The target is a type II toxin-antitoxin system RelE/ParE family toxin from Parabacteroides.

Target sequence: MAKIIEWTPTAQHNIEQITFFYQPLSSLYTAKLIRLLKASIDLLETNPQLGFVEPLLESCQVCFRSLVVGYYKIVYWIDRDIIYIAHIFDCRQSPDKLKEIAN

Starting nanobody, numbered sequentially rather than by an antibody scheme: EVQLVESGGGLVQPGGSLRLSCAASGFTGIILFAAWFRQAPGKEREFVAESLIGEPPEYGASVVGRFTMSRDDSKNTVYLQMNSLRAEDTAVYYCAAVLVGSRPGGFEYWGQGTLVTVSS

Backbone model:
Amino acid sequence: MAKIIEWTPTAQHNIEQITFFYQPLSSLYTAKLIRLLKASIDLLETNPQLGFVEPLLESCQVCFRSLVVGYYKIVYWIDRDIIYIAHIFDCRQSPDKLKEIAN
Amino acid sequence: EVQLVESGGGLVQPGGSLRLSCAASGFTGIILFAAWFRQAPGKEREFVAESLIGEPPEYGASVVGRFTMSRDDSKNTVYLQMNSLRAEDTAVYYCAAVLVGSRPGGFEYWGQGTLVTVSS
Repeated sequence: MAKIIEWTPTAQHNIEQITFFYQPLSSLYTAKLIRLLKASIDLLETNPQLGFVEPLLESCQVCFRSLVVGYYKIVYWIDRDIIYIAHIFDCRQSPDKLKEIAN
Repeated sequence: EVQLVESGGGLVQPGGSLRLSCAASGFTGIILFAAWFRQAPGKEREFVAESLIGEPPEYGASVVGRFTMSRDDSKNTVYLQMNSLRAEDTAVYYCAAVLVGSRPGGFEYWGQGTLVTVSS
């Protein structure tokens, strides 16, 4: 049975920041990147365990998973029939920044 | 270790048909996005078709109505059915893909190309 995708405010902000950064450089590239990220997230509706259990967040109360698309990690967790998109993390950033997501 | 391999190119008469295949190997996951491009000698690379998973394919103006792109995700393969071929379709056809999965990968991958020649 397909899961429901819920975007957290942080994940929505991450998308807006990507758009803000890249739109002036190339609106075509930005549109394509956003389509790819959203399509990856939609795959989770029928493939909730497509991402791996995130080892950098294993100490958290919530079991986070990460799905990789290009240079981005989509960090999410599953609660019954809902998948919460927690963060869209640029993998070119420090791993310490990823650990801040759990707070 | 990720590889995209095109096949199905060859010599065909005008008005004929060919089916190209692009198979992805060496990864765990799903082809999120795939596209076909072509390049004739001395010309710039031309967009032919693209497929984002879950959406209908989109086509370049020069091929719309004649070419059909399809997917078989269980085989990690995309196809390009080319009908009503013309001499101007002669080119090397390239497959490109963006992958999604549990392993980190590059942003996009390209095949080495397959030659299509349309000639009497």

All structures and binding outcomes described here are computed by a model; none is measured.

G106Q alters CDR3 of the starting binder, where G106 only grazes target G70. With G106Q introduced, the predicted affinity holds about steady. Q106 likewise just brushes G70, suggesting that a side chain here adds little to the interface. Elsewhere, binder V98 and F107 gain packing against target L36, while binder I30 loses target L43 and binder E50 loses its salt bridge to target K32. The starting design remains the parent, the best design so far and the one that receives the next edits.

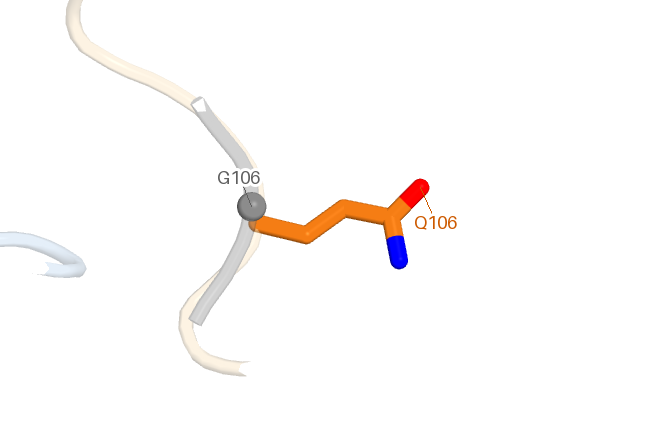
G106Q in close-up, with the old side chain gray and the new one orange; target residues, blue in these views, are too distant to be drawn here. Only one of the repeated predictions is pictured each time, with dashes for its possible hydrogen bonds; the text goes by what most predictions agree on, which may be fewer bonds.

F33R/R103N changes F33 in CDR1, which rests against target K32 and L36, and R103 in CDR3, which has marginal contact with target V68. According to the model, the pair likely diminishes binding greatly. No reliable complex emerges, and the parent is kept. Arginine at binder position 33 would put a positive charge beside the target's lysine and leucine, a plausible penalty, although R103N may also contribute.

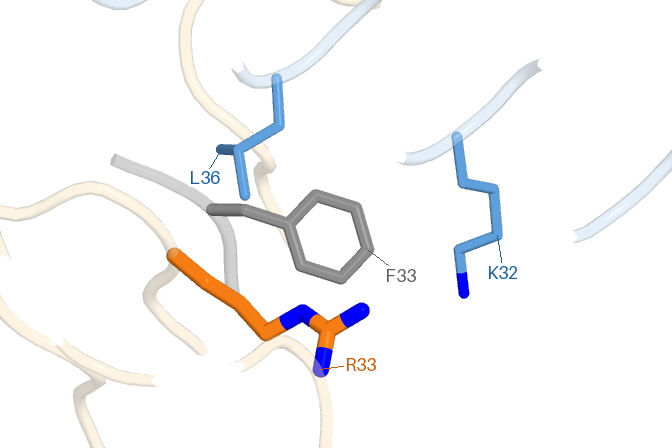
F33R, shown with target K32 and L36.

G101M/S102T edits neighbors in CDR3: G101 makes a main-chain hydrogen bond with strand residue V68 of the target, and S102 packs against target F52. In this mutant, predicted target binding is enhanced, and it becomes the parent. M101 and T102 preserve both interactions. Binder V98 and F107 gain target L36, and binder P104 gains target C91. Binder I30 loses target L50, binder V100 loses target V69, and the salt bridge from binder E50 to target K32 disappears. Replacing glycine and adding a β-branched residue may steady the loop against the strand, but neither edit can be credited alone.

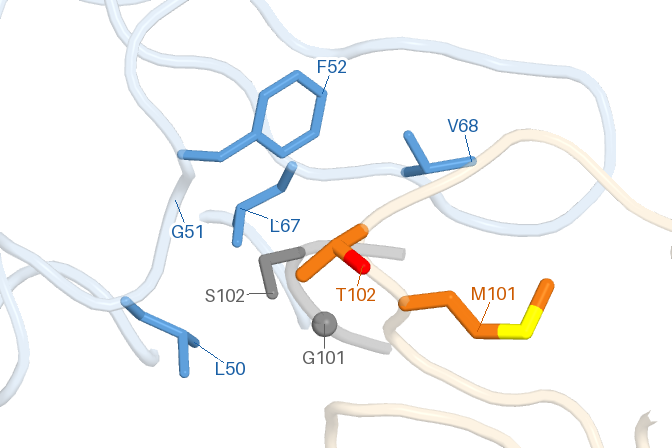
G101M/S102T, shown with target L50, G51, F52, L67 and V68.

G105E/E108D also lies in CDR3, where G105 hydrogen-bonds backbone to backbone with target G70 and E108 forms a salt bridge with target K32. With these edits, the binder is expected to bind far less avidly. The model cannot place it with confidence, and the parent stands. The close backbone approach may leave no room for a side chain at binder position 105, and the shorter aspartate may also fall short of the lysine.

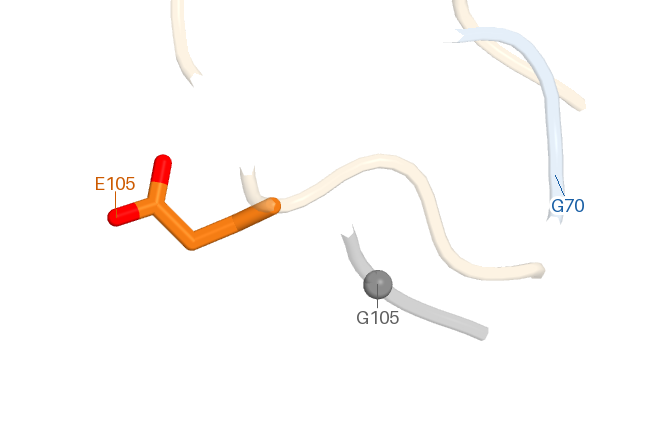
G105E, shown with target G70.

I30L/V100F replaces I30 in CDR1, which contacts target L43, and V100 in CDR3, which contacts target L67. The prediction marks this variant as strongly affinity-reducing. It has no dependable binding mode and is dropped. Both edits retain hydrophobic character, so shape is the likelier problem: phenylalanine could crowd the target strand, or the shifted branch of leucine could fit poorly.

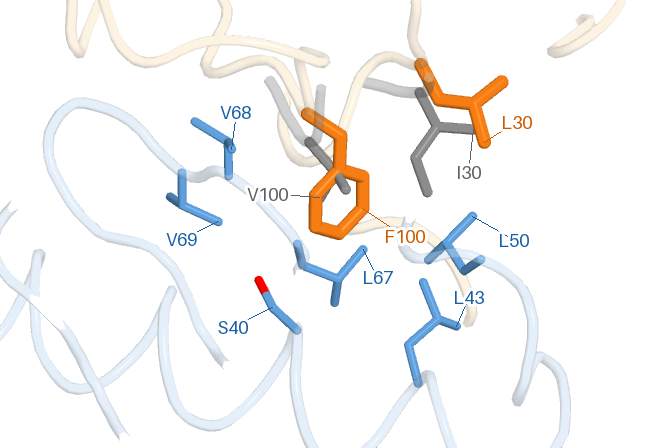
I30L/V100F, shown with target S40, L43, L50, L67, V68 and V69.

F107V/E108Q changes binder F107, which lies against target L36 and Y71, and binder E108, the salt-bridge partner of target K32. With the pair introduced, the computed affinity falls, so the parent is retained. V107 keeps Y71 but loses L36, and Q108 has no persistent target contact. Binder L32 also loses target V69, and binder P104 loses target C91. Valine seems too short to reach the helix, while neutral glutamine cannot form the ion pair; either loss could account for the decline.

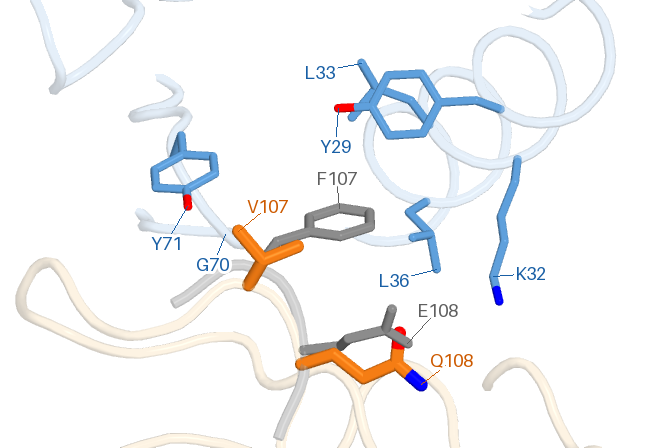
F107V/E108Q, shown with target Y29, K32, L33, L36, G70 and Y71.

P104L/G106R edits binder P104, which packs against target V68 and C91, and binder G106, at the fringe of target G70. From what the model says, it likely has little effect on binding, and the parent is unchanged. L104 retains only C91, and R106 remains peripheral. Binder L32 loses target V69, and binder E108 loses its salt bridge to target K32. The tip of CDR3 appears to tolerate these larger residues, and that bridge is apparently dispensable in this setting.

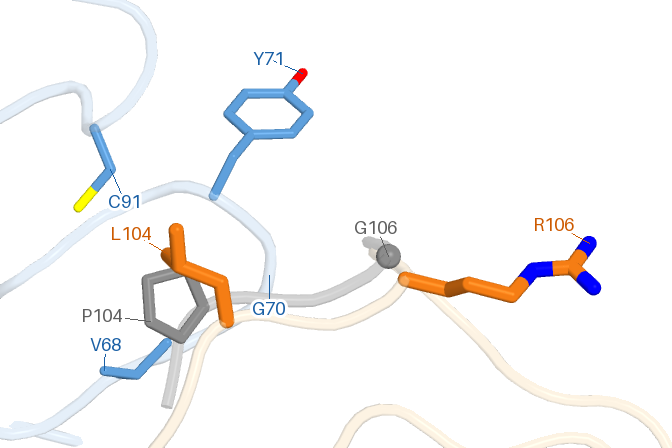
P104L/G106R, shown with target V68, G70, Y71 and C91.

E55F/G105S replaces E55 in CDR2, which pairs with the charge of target R35, and binder G105, whose backbone bonds to target G70. Modelled target binding is severely diminished in this mutant. No credible pose is found, and the edits are discarded. Phenylalanine removes the salt bridge, and even a small serine might disturb a turn that relies on glycine. Both substitutions at binder position 105 fare badly, but each comes with another edit, so the need for glycine remains an inference.

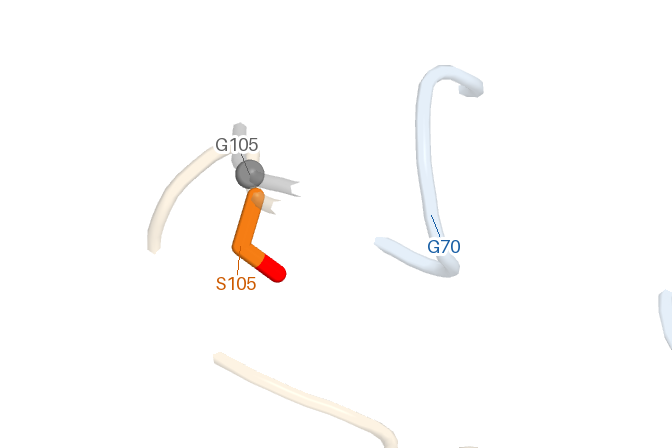
G105S, shown with target G70.

L52F is a single edit in CDR2, where L52 sits against R35 and A39 on the target helix. With L52F, the binder may well bind much less avidly, as the model has it. The predicted complex is no longer reliable, and the parent is kept. Here the effect belongs to one position. Leucine probably fits snugly over the small alanine and along the arginine's aliphatic stem, leaving too little space for a rigid ring.

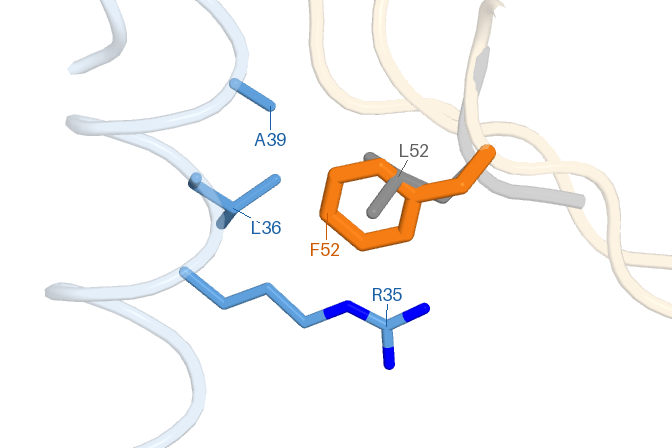
L52F, shown with target R35, L36 and A39.

F33H/T102D changes binder F33, which in this parent packs against target L36, and binder T102, which packs against target F52. The model classes the variant as roughly affinity-neutral, and it is not carried forward. H33 and D102 keep the same partners. Histidine presumably preserves a flat ring against the leucine, which the earlier arginine could not offer. The tolerance of aspartate suggests that binder position 102 is partly exposed to solvent.

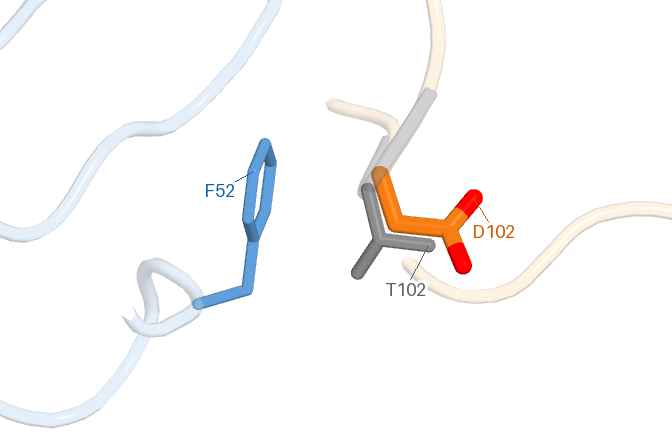
T102D, shown with target F52.

I30F/E55W alters binder I30, which touches target L43, and binder E55, which is salt-bridged to target R35. With these edits introduced, the predicted affinity falls sharply. The binder has no well-defined placement, and the parent stands. Tryptophan cannot supply the negative charge that complements the arginine, and phenylalanine may be too bulky beside L43. The pairing leaves their separate effects unknown.

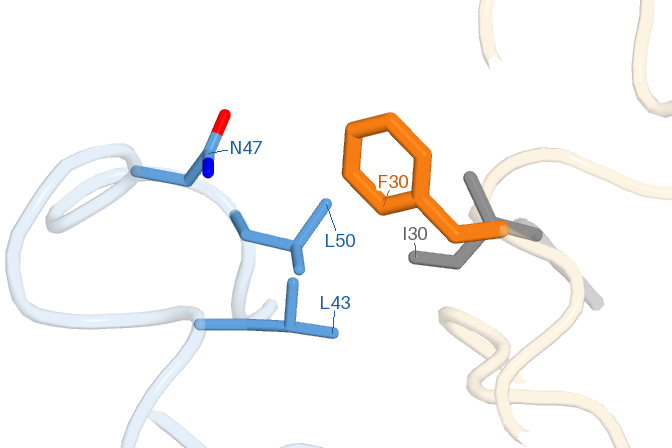
I30F, shown with target L43, N47 and L50.

E50I/E55D edits the CDR2 glutamates E50 and E55, both of which form salt bridges with target R35 in the parent. The model indicates that the pair likely weakens binding by a wide margin. It yields no trustworthy complex and is set aside. Isoleucine removes one carboxylate, and aspartate draws the other back by a methylene group. A shortened acid alone thus seems insufficient to engage the arginine.

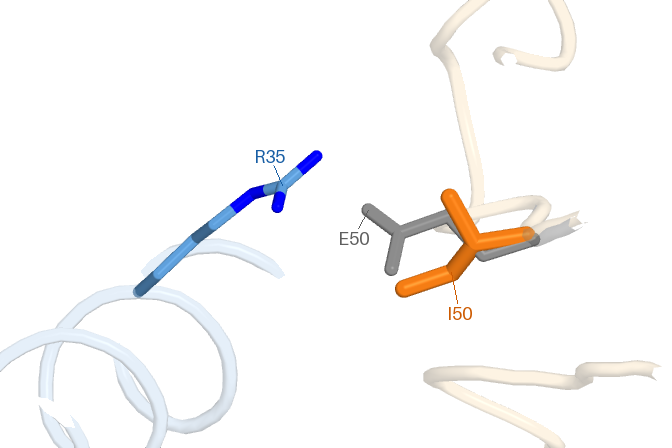
E50I laid onto the parent's pose, shown with target R35.

L32F/R103G replaces L32 in CDR1, which nestles among target L36, A39, S40 and V69, and binder R103, which only skims target V68. Predicted target binding is greatly diminished in this mutant. The model settles on no convincing pose, and the parent is retained. A phenyl ring may overfill the space between the target's helix and strand. Glycine could also loosen CDR3, and since both variants that replace binder R103 fare badly, its sparse contact does not prove it expendable.

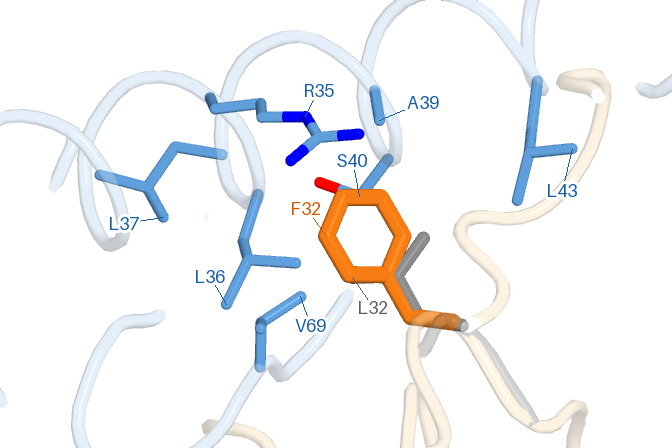
L32F laid onto the parent's pose, shown with target R35, L36, L37, A39, S40, L43 and V69.

F107L changes only binder F107, the CDR3 residue lying against target L36 and Y71. With this edit, the binder is predicted to bind far more avidly, and the variant becomes the parent. L107 keeps L36 and gives up Y71, which binder P104 now contacts. Leucine may be the best-sized of the residues tried here: long enough to reach the helix, unlike valine, yet compact enough to let the loop settle closer than phenylalanine allows.

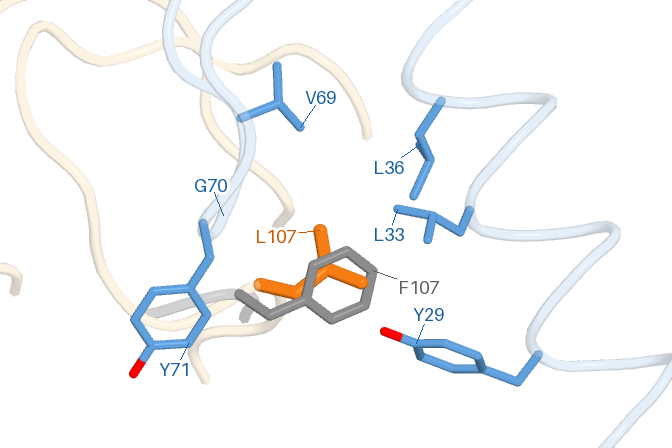
F107L, shown with target Y29, L33, L36, V69, G70 and Y71.

I53T/G106D edits I53 in CDR2, which packs against target L43, and binder G106, still in faint contact with target G70. The model rates the pair as affinity-enhancing, and it is adopted as the parent. T53 retains L43, and D106 stays at the margin of G70, so the contacts do not explain the gain. Added negative charge might suit a target surface bearing K32 and R35, but no variant isolates either edit.

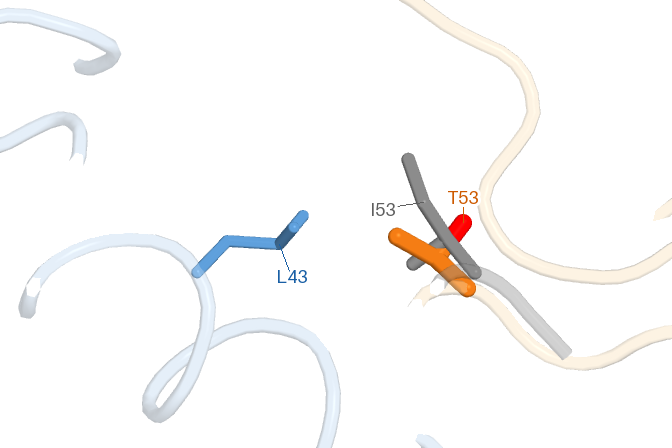
I53T, shown with target L43.

L32M/P104V replaces binder L32, which contacts target L36, A39, S40 and V69, and binder P104, which now contacts target Y71 and C91. With the pair introduced, the computed affinity drops steeply, and the parent is kept. M32 holds L36 and A39 and reaches target L43, but loses S40 and V69; V104 keeps both of the proline's partners. Binder L52 and E55 lose their packing and salt bridge, respectively, with target R35. The longer, unbranched methionine may shift the binder along the helix and pull CDR2 away, although the loss of proline's rigidity could also matter.

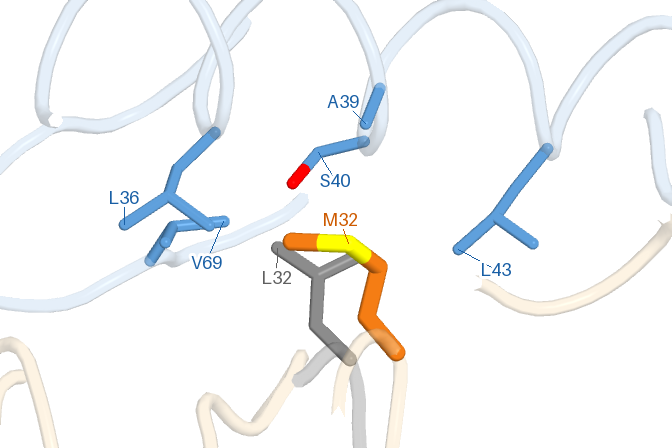
L32M, shown with target L36, A39, S40, L43 and V69.

The best design overall carries I53T/G101M/S102T/G106D/F107L. It has a confidently modelled interface and is predicted to bind far better than the starting nanobody.

Final sequence: EVQLVESGGGLVQPGGSLRLSCAASGFTGIILFAAWFRQAPGKEREFVAESLTGEPPEYGASVVGRFTMSRDDSKNTVYLQMNSLRAEDTAVYYCAAVLVMTRPGDLEYWGQGTLVTVSS

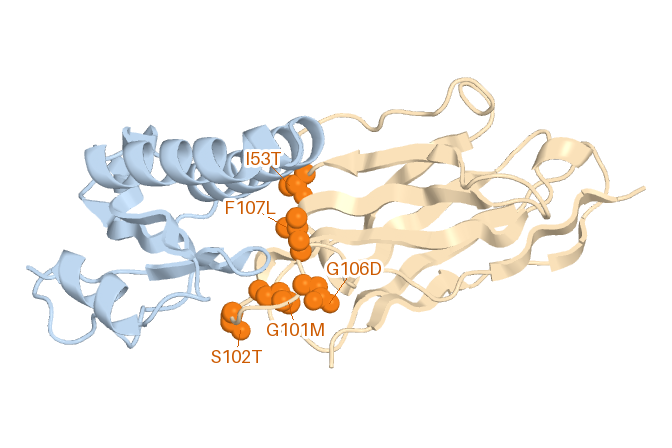
The whole final complex, with the target pale blue, the binder pale orange and the side chains that differ from the start as orange spheres.

Against this target, the predictions favor closely fitted aliphatic side chains along the helix. Binder L32 spans target L36, A39, S40 and V69, binder L52 covers target R35 and A39, and binder L107 meets target Y29, L33 and L36. Leucine is preferred over phenylalanine at binder positions 52 and 107 in single edits, and probably at 32, where the evidence comes from paired edits. Binder V98 and a ring at position 33, phenylalanine or histidine, add packing on target L36, while threonine at 53 suffices against target L43.

The target's positive charges are best met, in the model, by glutamates: binder E50 and E55 for R35 and, less critically, E108 for K32. CDR3 holds target V68 and G70 through the backbones of M101 and G105, with T102 against target F52 and P104 against target Y71 and C91. Binder positions 102 and 106 appear the most tolerant, and both accept aspartate.

The predictions argue against an aromatic ring at binder position 52. With less certainty, because the edits come in pairs, they also disfavor added bulk at 30, 32 or 100, arginine at 33, valine at 107, replacing R103 or G105, and removing or shortening the glutamates that face target R35.